The starting design was an 84-residue helical minibinder set against a Nudix hydrolase domain-containing protein.

Target sequence: MAKKSAGLIMFIYKNSDLKIFLVHPGGPYFTKKDEGSWSIPKGLIEDNEDKLATAIREFEEETGLKPTGDFISLGEIIMKSGKIIYAWAFEGKENVKFIFKSNLFEMEWPPSSGKKEKFPEADKFEFFSIDEAKKKINSSQIPLIDKLINHLSHRLHVKS

Starting binder: NKEKELLKSMLINMIKYNKKVLKFPIDEEKERKKVLKLVDKLTKEERKEFFALFKKLYEAPISEVEPVFVEIFDLMEKFEKAHQ

Here is the predicted structure of the unmutated complex.
């Protein structure tokens, strides 16, 4: 069973401050969990699908925004669940505007109650400063943020 | 019985959540059918193991939620083999 996902960090500069975009999982298991519960937008890699193409498709499906420009490879990480995440970053526009849309799903909640409740797949999004993002994001994904920062500090000024 | 029905509901919820939110590659209908068949075959002690894991899930710190889901899926596989 493949446990492989691909995702994107969208980053922006707001008043020269670097911000990154994260989403929060919906549903009842994470409702009261905030710090450590957030994630980059990501999704399953389908058979024969390119990893970057997956990351772009999933980001667009979740946000309605098509990622463009240069994509910075952030490598991969392994979550505690055993899920592998392959990640890239791209720069968004400072004044980017999009309508966050989350699909709904239904399940019986509480269990065995006879009540069917609808939940969004993702219930919040936010642009965080780097310090806040490290507090919010799943701890297994923090290395992706560090990789991005390292790349940005070395971009063009160090390469030659 | 009510205990079996509760466990079926809890496992079915877990399957749907892991597919819809956590994006695991799950054939939801196939797994639902497996749950319905398995739970009827479980002993009371086997059901207690599942309830202990769900308690662990609800009490888990955020970093352990997905690992505990994996433990529950692994327990399902273990008991499915044991009852073949």
């Amino acid at each position: 069973m493949a446990k492989k996902s691909a995702g994107l960090i969208m980053f922006i500069y707001k008043n020269s401050d670097l911000k990154i975009f994260l989403v929060h999982p919906g549903g009842p298991y994470f409702t009261k969990k905030d710090e450590g519960s957030w994630s980059i937008p990501k999704g399953l890699i389908e058979d024969n699908e390119d990893k970057l193409a997956t990351a772009i498709r999933e980001f667009e499906e979740e946000t309605g925004l098509k990622p463009t420009g240069d994509f910075i490879s952030l490598g991969e990480i392994i979550m505690k669940s055993g899920k592998i995440i392959y990640a890239w970053a791209f720069e968004g526009k400072e004044n980017v505007k999009f309508i966050f849309k989350s699909n709904l799903f239904e399940m019986e909640w509480p269990p065995s109650s006879g009540k069917k409740e609808k939940f969004p797949e993702a219930d919040k999004f936010e642009f965080f400063s780097i310090d806040e993002a490290k507090k919010k994001i799943n701890s297994s994904q923090i290395p992706l943020i560090d990789k991005l920062i390292n790349h940005l500090s070395h971009r063009l000024h160090v390469k030659s | 019985n009510k205990e079996k029905e509760l466990l079926k509901s809890m496992l079915i919820n877990m399957i749907k959540y892991n597919k819809k939110v956590l994006k695991f590659p799950i054939d939801e209908e196939k797994e639902r059918k497996k749950v319905l068949k398995l739970v009827d075959k479980l002993t009371k002690e086997e059901r207690k193991e599942f309830f202990a894991l769900f308690k662990k899930l609800y009490e888990a710190p955020i970093s352990e939620v997905e690992p505990v889901f994996v433990e529950i899926f692994d327990l399902m596989e273990k008991f499915e083999k044991a009852h073949q």

Binder helix 1 lay along the target from Phe105 to Ser112, and the following loop reached the target's N-terminus. Helices 3 and 4 covered target Tyr29, Phe30 and Lys33, with helix 4 extending to Lys80, Ser81 and Lys83. Nothing was measured experimentally; all structures and effects on binding were computed predictions.

The first candidate changed valine 65 to leucine and glutamate 66 to tyrosine in helix 4. The valine had touched target Phe30 and Lys33, while the glutamate bonded to Ser81 and Lys83. The modelled interface was essentially unchanged, leaving the starting design as the incumbent. Leu65 kept the same partners, and Tyr66 traded polar bonds for possibly compensating contact with target Phe30.

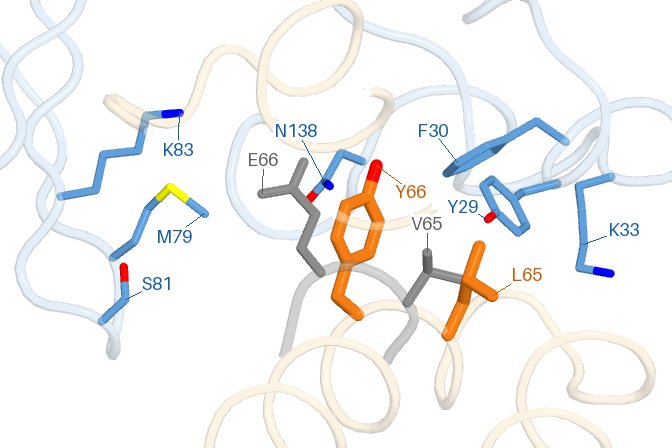
Valine 65 to leucine and glutamate 66 to tyrosine (old side chains gray, new orange) near target Phe30, Lys33, Ser81 and Lys83 (blue). Here and below, any dashes link polar atoms that lie close in one sampled model; the text counts only contacts that most of the models share.

Binder proline 25 to glycine altered a loop residue resting against target Met1 and Leu44. The modelled interface improved, and this candidate became the incumbent. Gly25 formed a main-chain hydrogen bond with target Ala2, and binder Phe24, Ile26 and Phe73 gathered against Met1. Glycine's flexibility and backbone NH, both lacking in proline, probably allowed this fit.

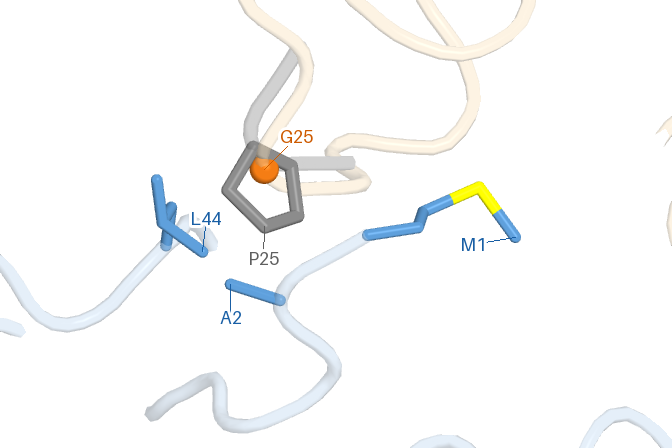
Proline 25 to glycine, beside target Met1, Ala2 and Leu44.

Valine 21 to leucine in helix 1 accompanied phenylalanine 73 to methionine in helix 4. The valine had contacted target Pro25, Phe105 and Glu121, and the phenylalanine Met1. This candidate was predicted to bind far more weakly. Leu21 exchanged target Pro25 for Gly26, Met73 found no stable partner, and binder Lys23 switched from target Glu121 to Glu58. Either replacement could have disturbed the packing.

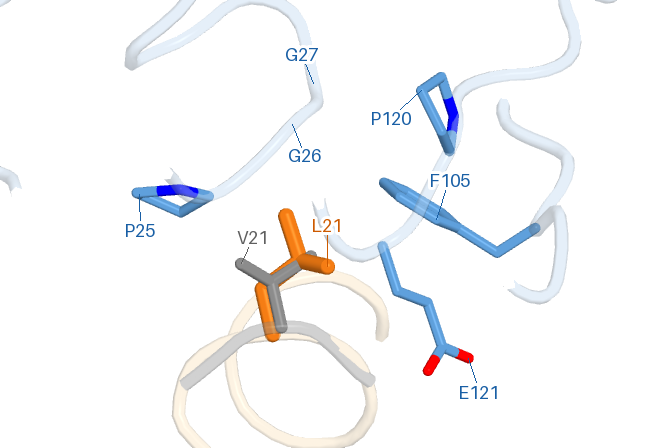
Valine 21 to leucine, near target Pro25, Gly26 and Phe105.

Next came lysine 20 to leucine in helix 1 and glutamate 64 to aspartate in helix 4, facing target Phe105 and Lys80, respectively. The modelled interface deteriorated sharply. Both contacts survived and Leu20 also reached target Glu121, but binder Lys16 lost target Phe105 and Glu106. Removing a positive charge near these glutamates may have contributed.

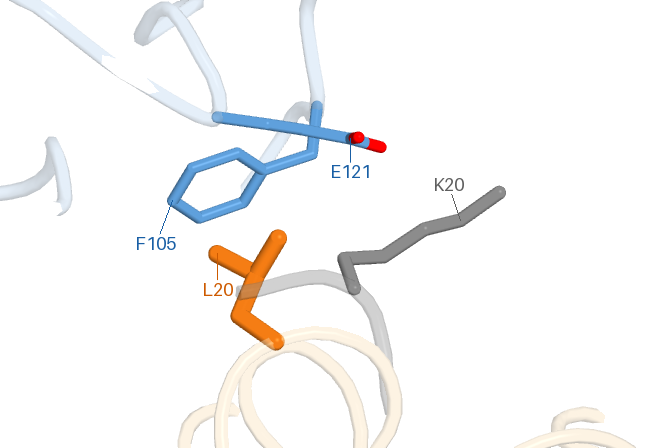
Lysine 20 to leucine, beside target Phe105 and Glu121.

Methionine 10 to isoleucine changed a helix 1 residue lying against target Pro111. Predicted binding held level, and the incumbent stayed. Isoleucine touched the same proline, suggesting that either hydrophobic side chain could serve.

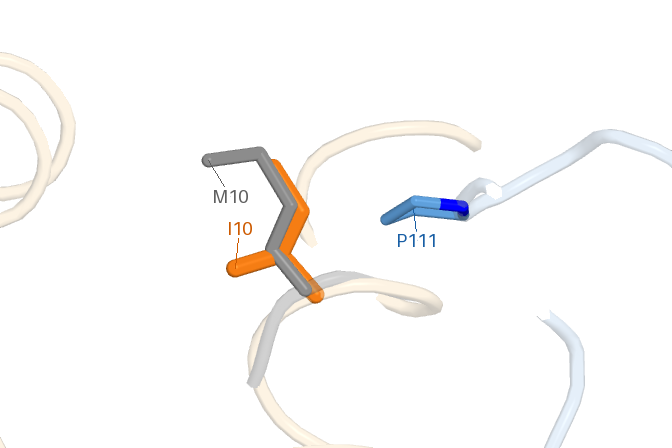
Methionine 10 to isoleucine, beside target Pro111.

Asparagine 13 to proline was combined with valine 65 to isoleucine. The asparagine, in helix 1, had touched target Met107 and hydrogen-bonded to the Glu108 backbone; the valine met Phe30 and Lys33. The candidate was predicted to bind more tightly, and both replacements were kept. Pro13 lay against target Met107 and Glu108, Ile65 retained valine's partners, and binder Tyr17 gained target Pro28 and Met107. Proline usually strains a helix, but better packing from either replacement may have outweighed that cost.

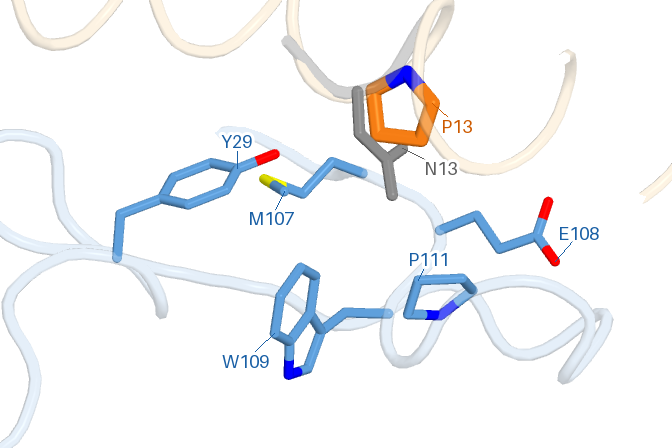
Asparagine 13 to proline, near target Met107 and Glu108.

Another candidate changed serine 9 to arginine and returned isoleucine 65 to valine. The serine, in helix 1, had touched target Pro111 and hydrogen-bonded to Ser112, while the isoleucine contacted Phe30 and Lys33. A large deterioration of the modelled interface followed. Arg9 formed a salt bridge with target Glu108 but lacked the Ser112 hydrogen bonds; Val65 kept its partners. The lost bonds or the reduced bulk at position 65 could have mattered.

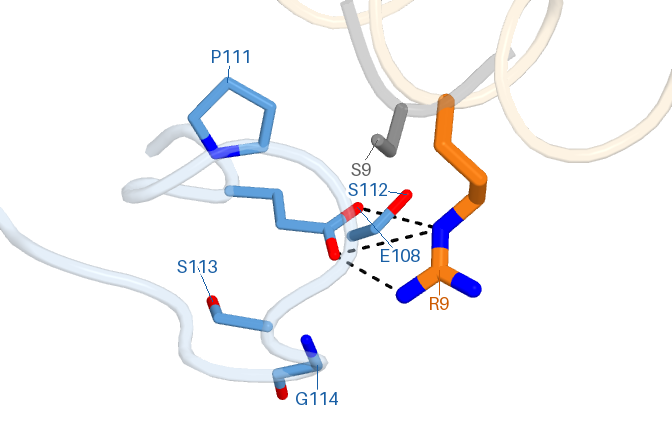
Serine 9 to arginine, near target Glu108, Pro111 and Ser112.

Leucine 6 to asparagine in helix 1 came with lysine 23 to aspartate in the loop. The leucine had grazed target Pro111 and Ser112, whereas the lysine touched Gly43 and paired with Glu58 and Glu121. The candidate was predicted to bind more weakly. Asn6 hydrogen-bonded to target Ser112 and Asp23 paired with target Lys42, but a negative charge probably suited the neighbouring glutamates poorly.

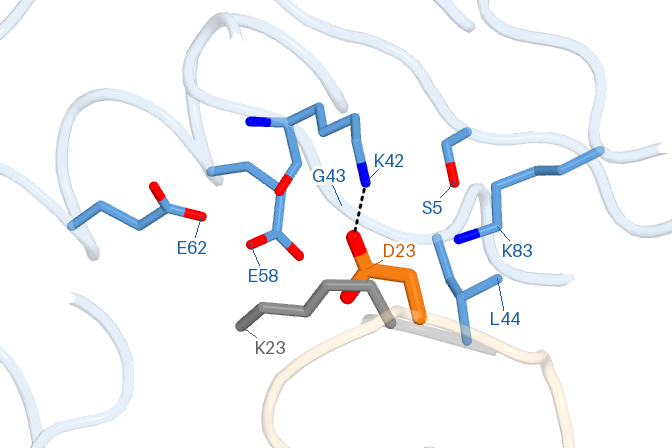
Lysine 23 to aspartate, near target Lys42, Glu58 and Glu62.

Leucine 22 to glutamate altered the end of helix 1, where the side chain met target Phe30 and the backbone bonded to Lys83. The modelled interface deteriorated severely. The binder could not be placed reliably, so its new contacts were unknown. Putting a charge against an aromatic surface was a plausible cause.

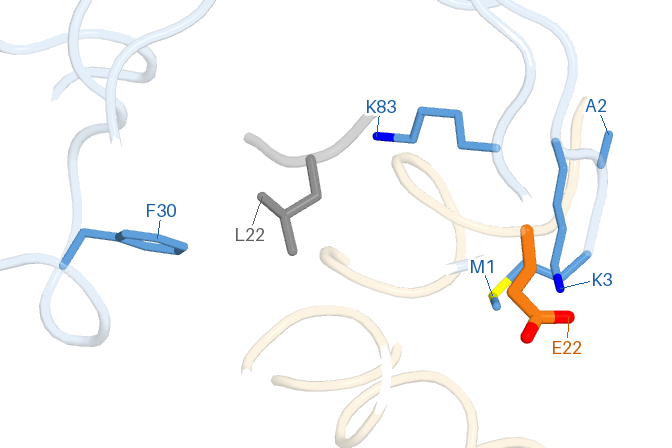
Leucine 22 to glutamate, superimposed on the incumbent's pose near target Phe30 and Lys83.

Glycine 25 to phenylalanine replaced the loop residue bonded to the backbone of target Ala2. This candidate was predicted to bind more weakly. The bond disappeared and the ring only brushed target Met1 and Leu44, suggesting that bulk hindered the loop's approach.

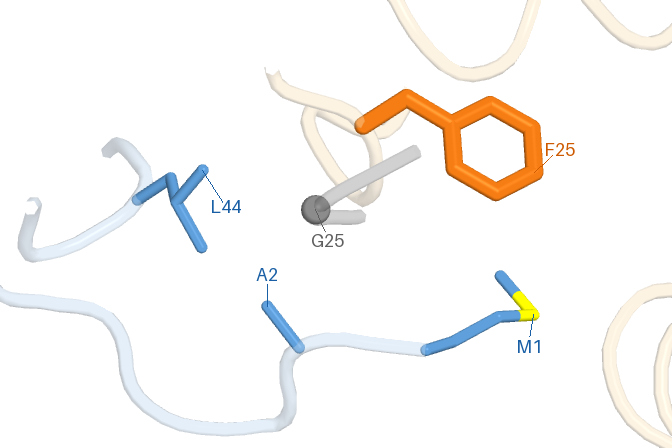
Glycine 25 to phenylalanine, beside target Met1, Ala2 and Leu44.

Glycine 25 to tyrosine was then paired with lysine 20 to leucine. The glycine had bonded to target Ala2, and the lysine lay against Phe105 and Glu121. The modelled interface deteriorated greatly. Leu20 kept those neighbours, while Tyr25 touched target Ala2 and Leu44 without the backbone bond. Both the missing bond and the missing charge may have counted.

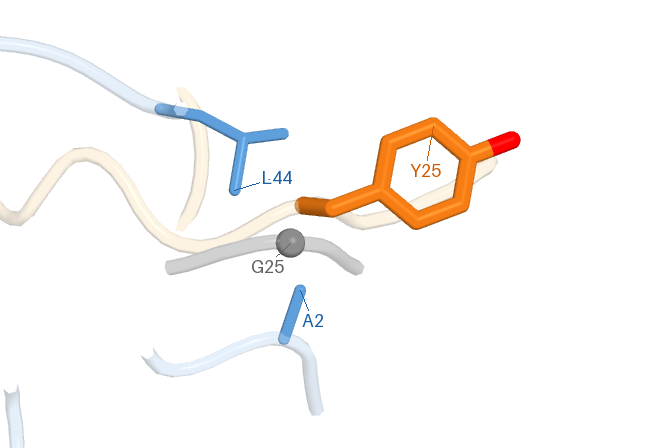
Glycine 25 to tyrosine, beside target Ala2 and Leu44.

Phenylalanine 24 to tryptophan in the loop accompanied isoleucine 62 to glycine in helix 4. The phenylalanine had contacted target Met1, Lys3 and Lys83, and the isoleucine Lys33, Gly36 and Ser37. The modelled interface improved, giving a new incumbent. Trp24 added target Ser81, and although Gly62 made only glancing contacts, the backbones of binder Tyr58 and Ala60 bonded to target Lys33. The broader ring, a closer backbone approach, or both could explain the gain.

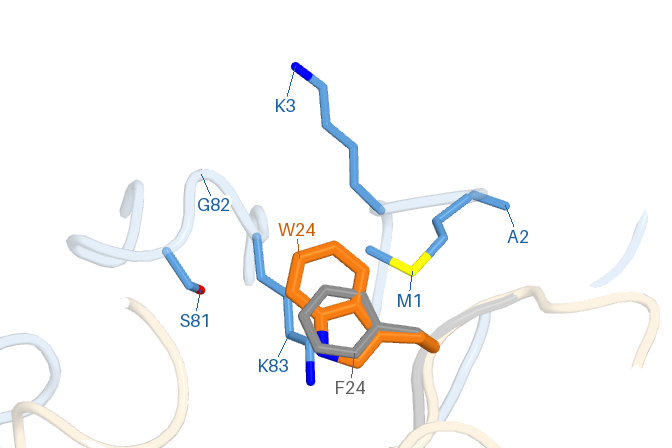
Phenylalanine 24 to tryptophan, near target Met1, Lys3, Ser81 and Lys83.

Serine 63 to aspartate changed a helix 4 residue hydrogen-bonded to the backbones of target Gly36 and Ser139. Predicted binding was about the same, and serine was retained. Asp63 still bonded to both residues and also touched target Asn138, apparently an even exchange.

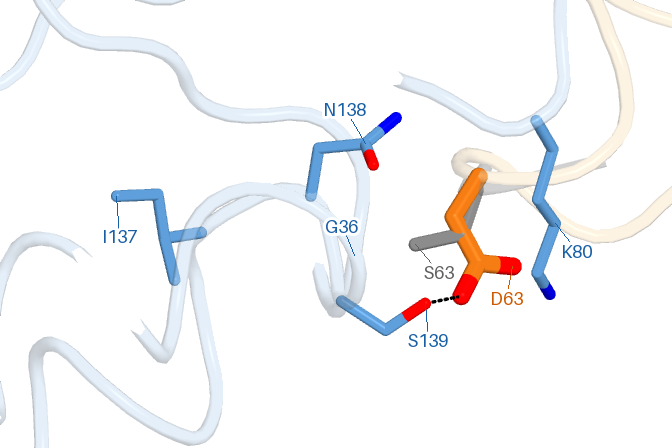
Serine 63 to aspartate, near target Gly36, Asn138 and Ser139.

Alanine 60 to tryptophan, in the loop before helix 4, came with serine 63 to glutamine. The alanine backbone had bonded to target Lys33, and the serine to Gly36 and Ser139. The modelled interface deteriorated. Trp60 added no contact, while Gln63 bonded instead to target Asp34 and Ser37. Losing the main-chain link to Gly36 may have been costly.

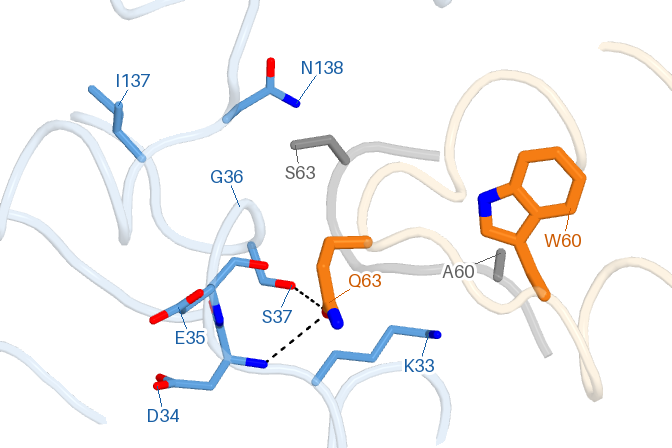
Alanine 60 to tryptophan and serine 63 to glutamine, near target Lys33 through Ser37.

Tyrosine 17 to valine and lysine 20 to tyrosine changed two helix 1 residues touching target Phe105. Tyr17 had also bonded to the target's Gly26 backbone and contacted Gly27, Tyr29, Phe30 and Met107. The candidate was predicted to bind more weakly. Val17 no longer reached target Gly26, Gly27 or Phe30, a loss that Tyr20, against target Phe105 and Glu121, probably could not offset.

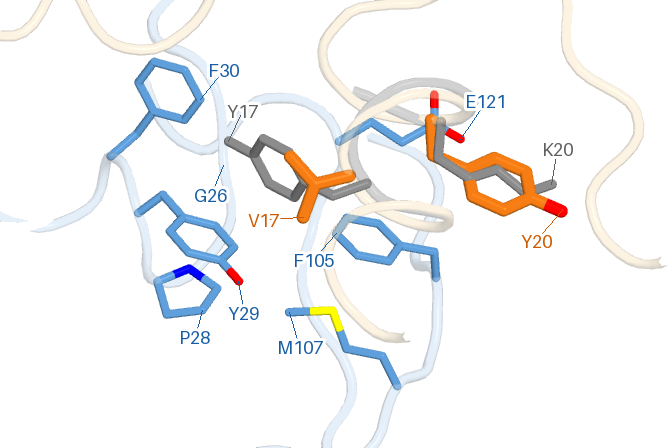
Tyrosine 17 to valine and lysine 20 to tyrosine, near target Tyr29, Phe30, Phe105 and Glu121.

In helix 4, glutamate 64 to arginine joined phenylalanine 73 to leucine. The glutamate had formed a salt bridge with target Lys80, and the phenylalanine touched Met1. Predicted binding scarcely moved, and the incumbent stood. Leu73 preserved its contact, but Arg64 put a like charge beside target Lys80; the contacts did not explain this tolerance.

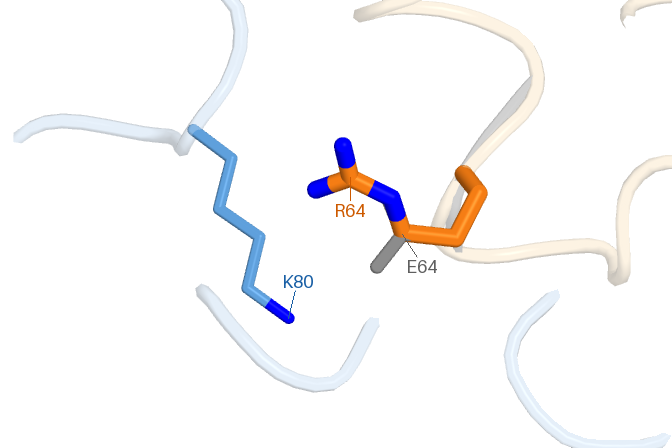
Glutamate 64 to arginine, beside target Lys80.

The best design carried asparagine 13 to proline, phenylalanine 24 to tryptophan, proline 25 to glycine, isoleucine 62 to glycine and valine 65 to isoleucine. It was predicted to bind far more tightly than the start, with a confidently modelled interface.

Final binder: NKEKELLKSMLIPMIKYNKKVLKWGIDEEKERKKVLKLVDKLTKEERKEFFALFKKLYEAPGSEIEPVFVEIFDLMEKFEKAHQ

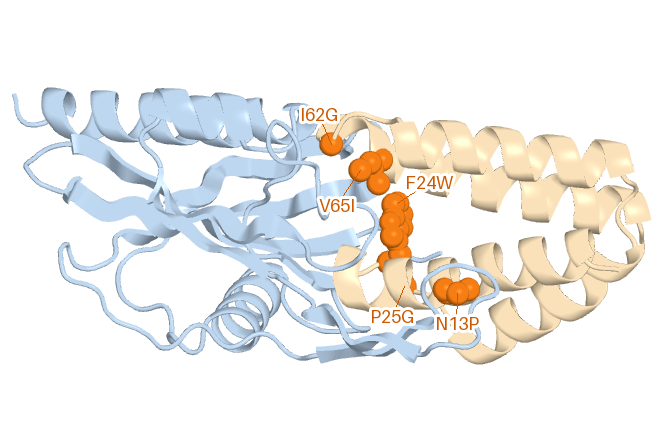
The final complex, with the target pale blue, the binder pale orange and replaced side chains as orange spheres.

The predictions favored a binder whose helix 1 presented Tyr17, compact Val21 and uncharged Leu22 to the target's aromatic surface, with Ser9 hydrogen-bonding to target Ser112. They also favored binder lysines at 20 and 23 near the target's glutamates, an aromatic residue at 24, glycine at 25 for backbone pairing, and a short polar residue at 63. Binder Pro13 with Ile65, and Trp24 with Gly62, were supported only as pairs, while positions 10, 64 and 66 showed some tolerance. The clearest things to avoid, from single replacements, were glutamate at 22 and proline or a bulky ring at 25; the other preferences rested largely on combined replacements and were less certain.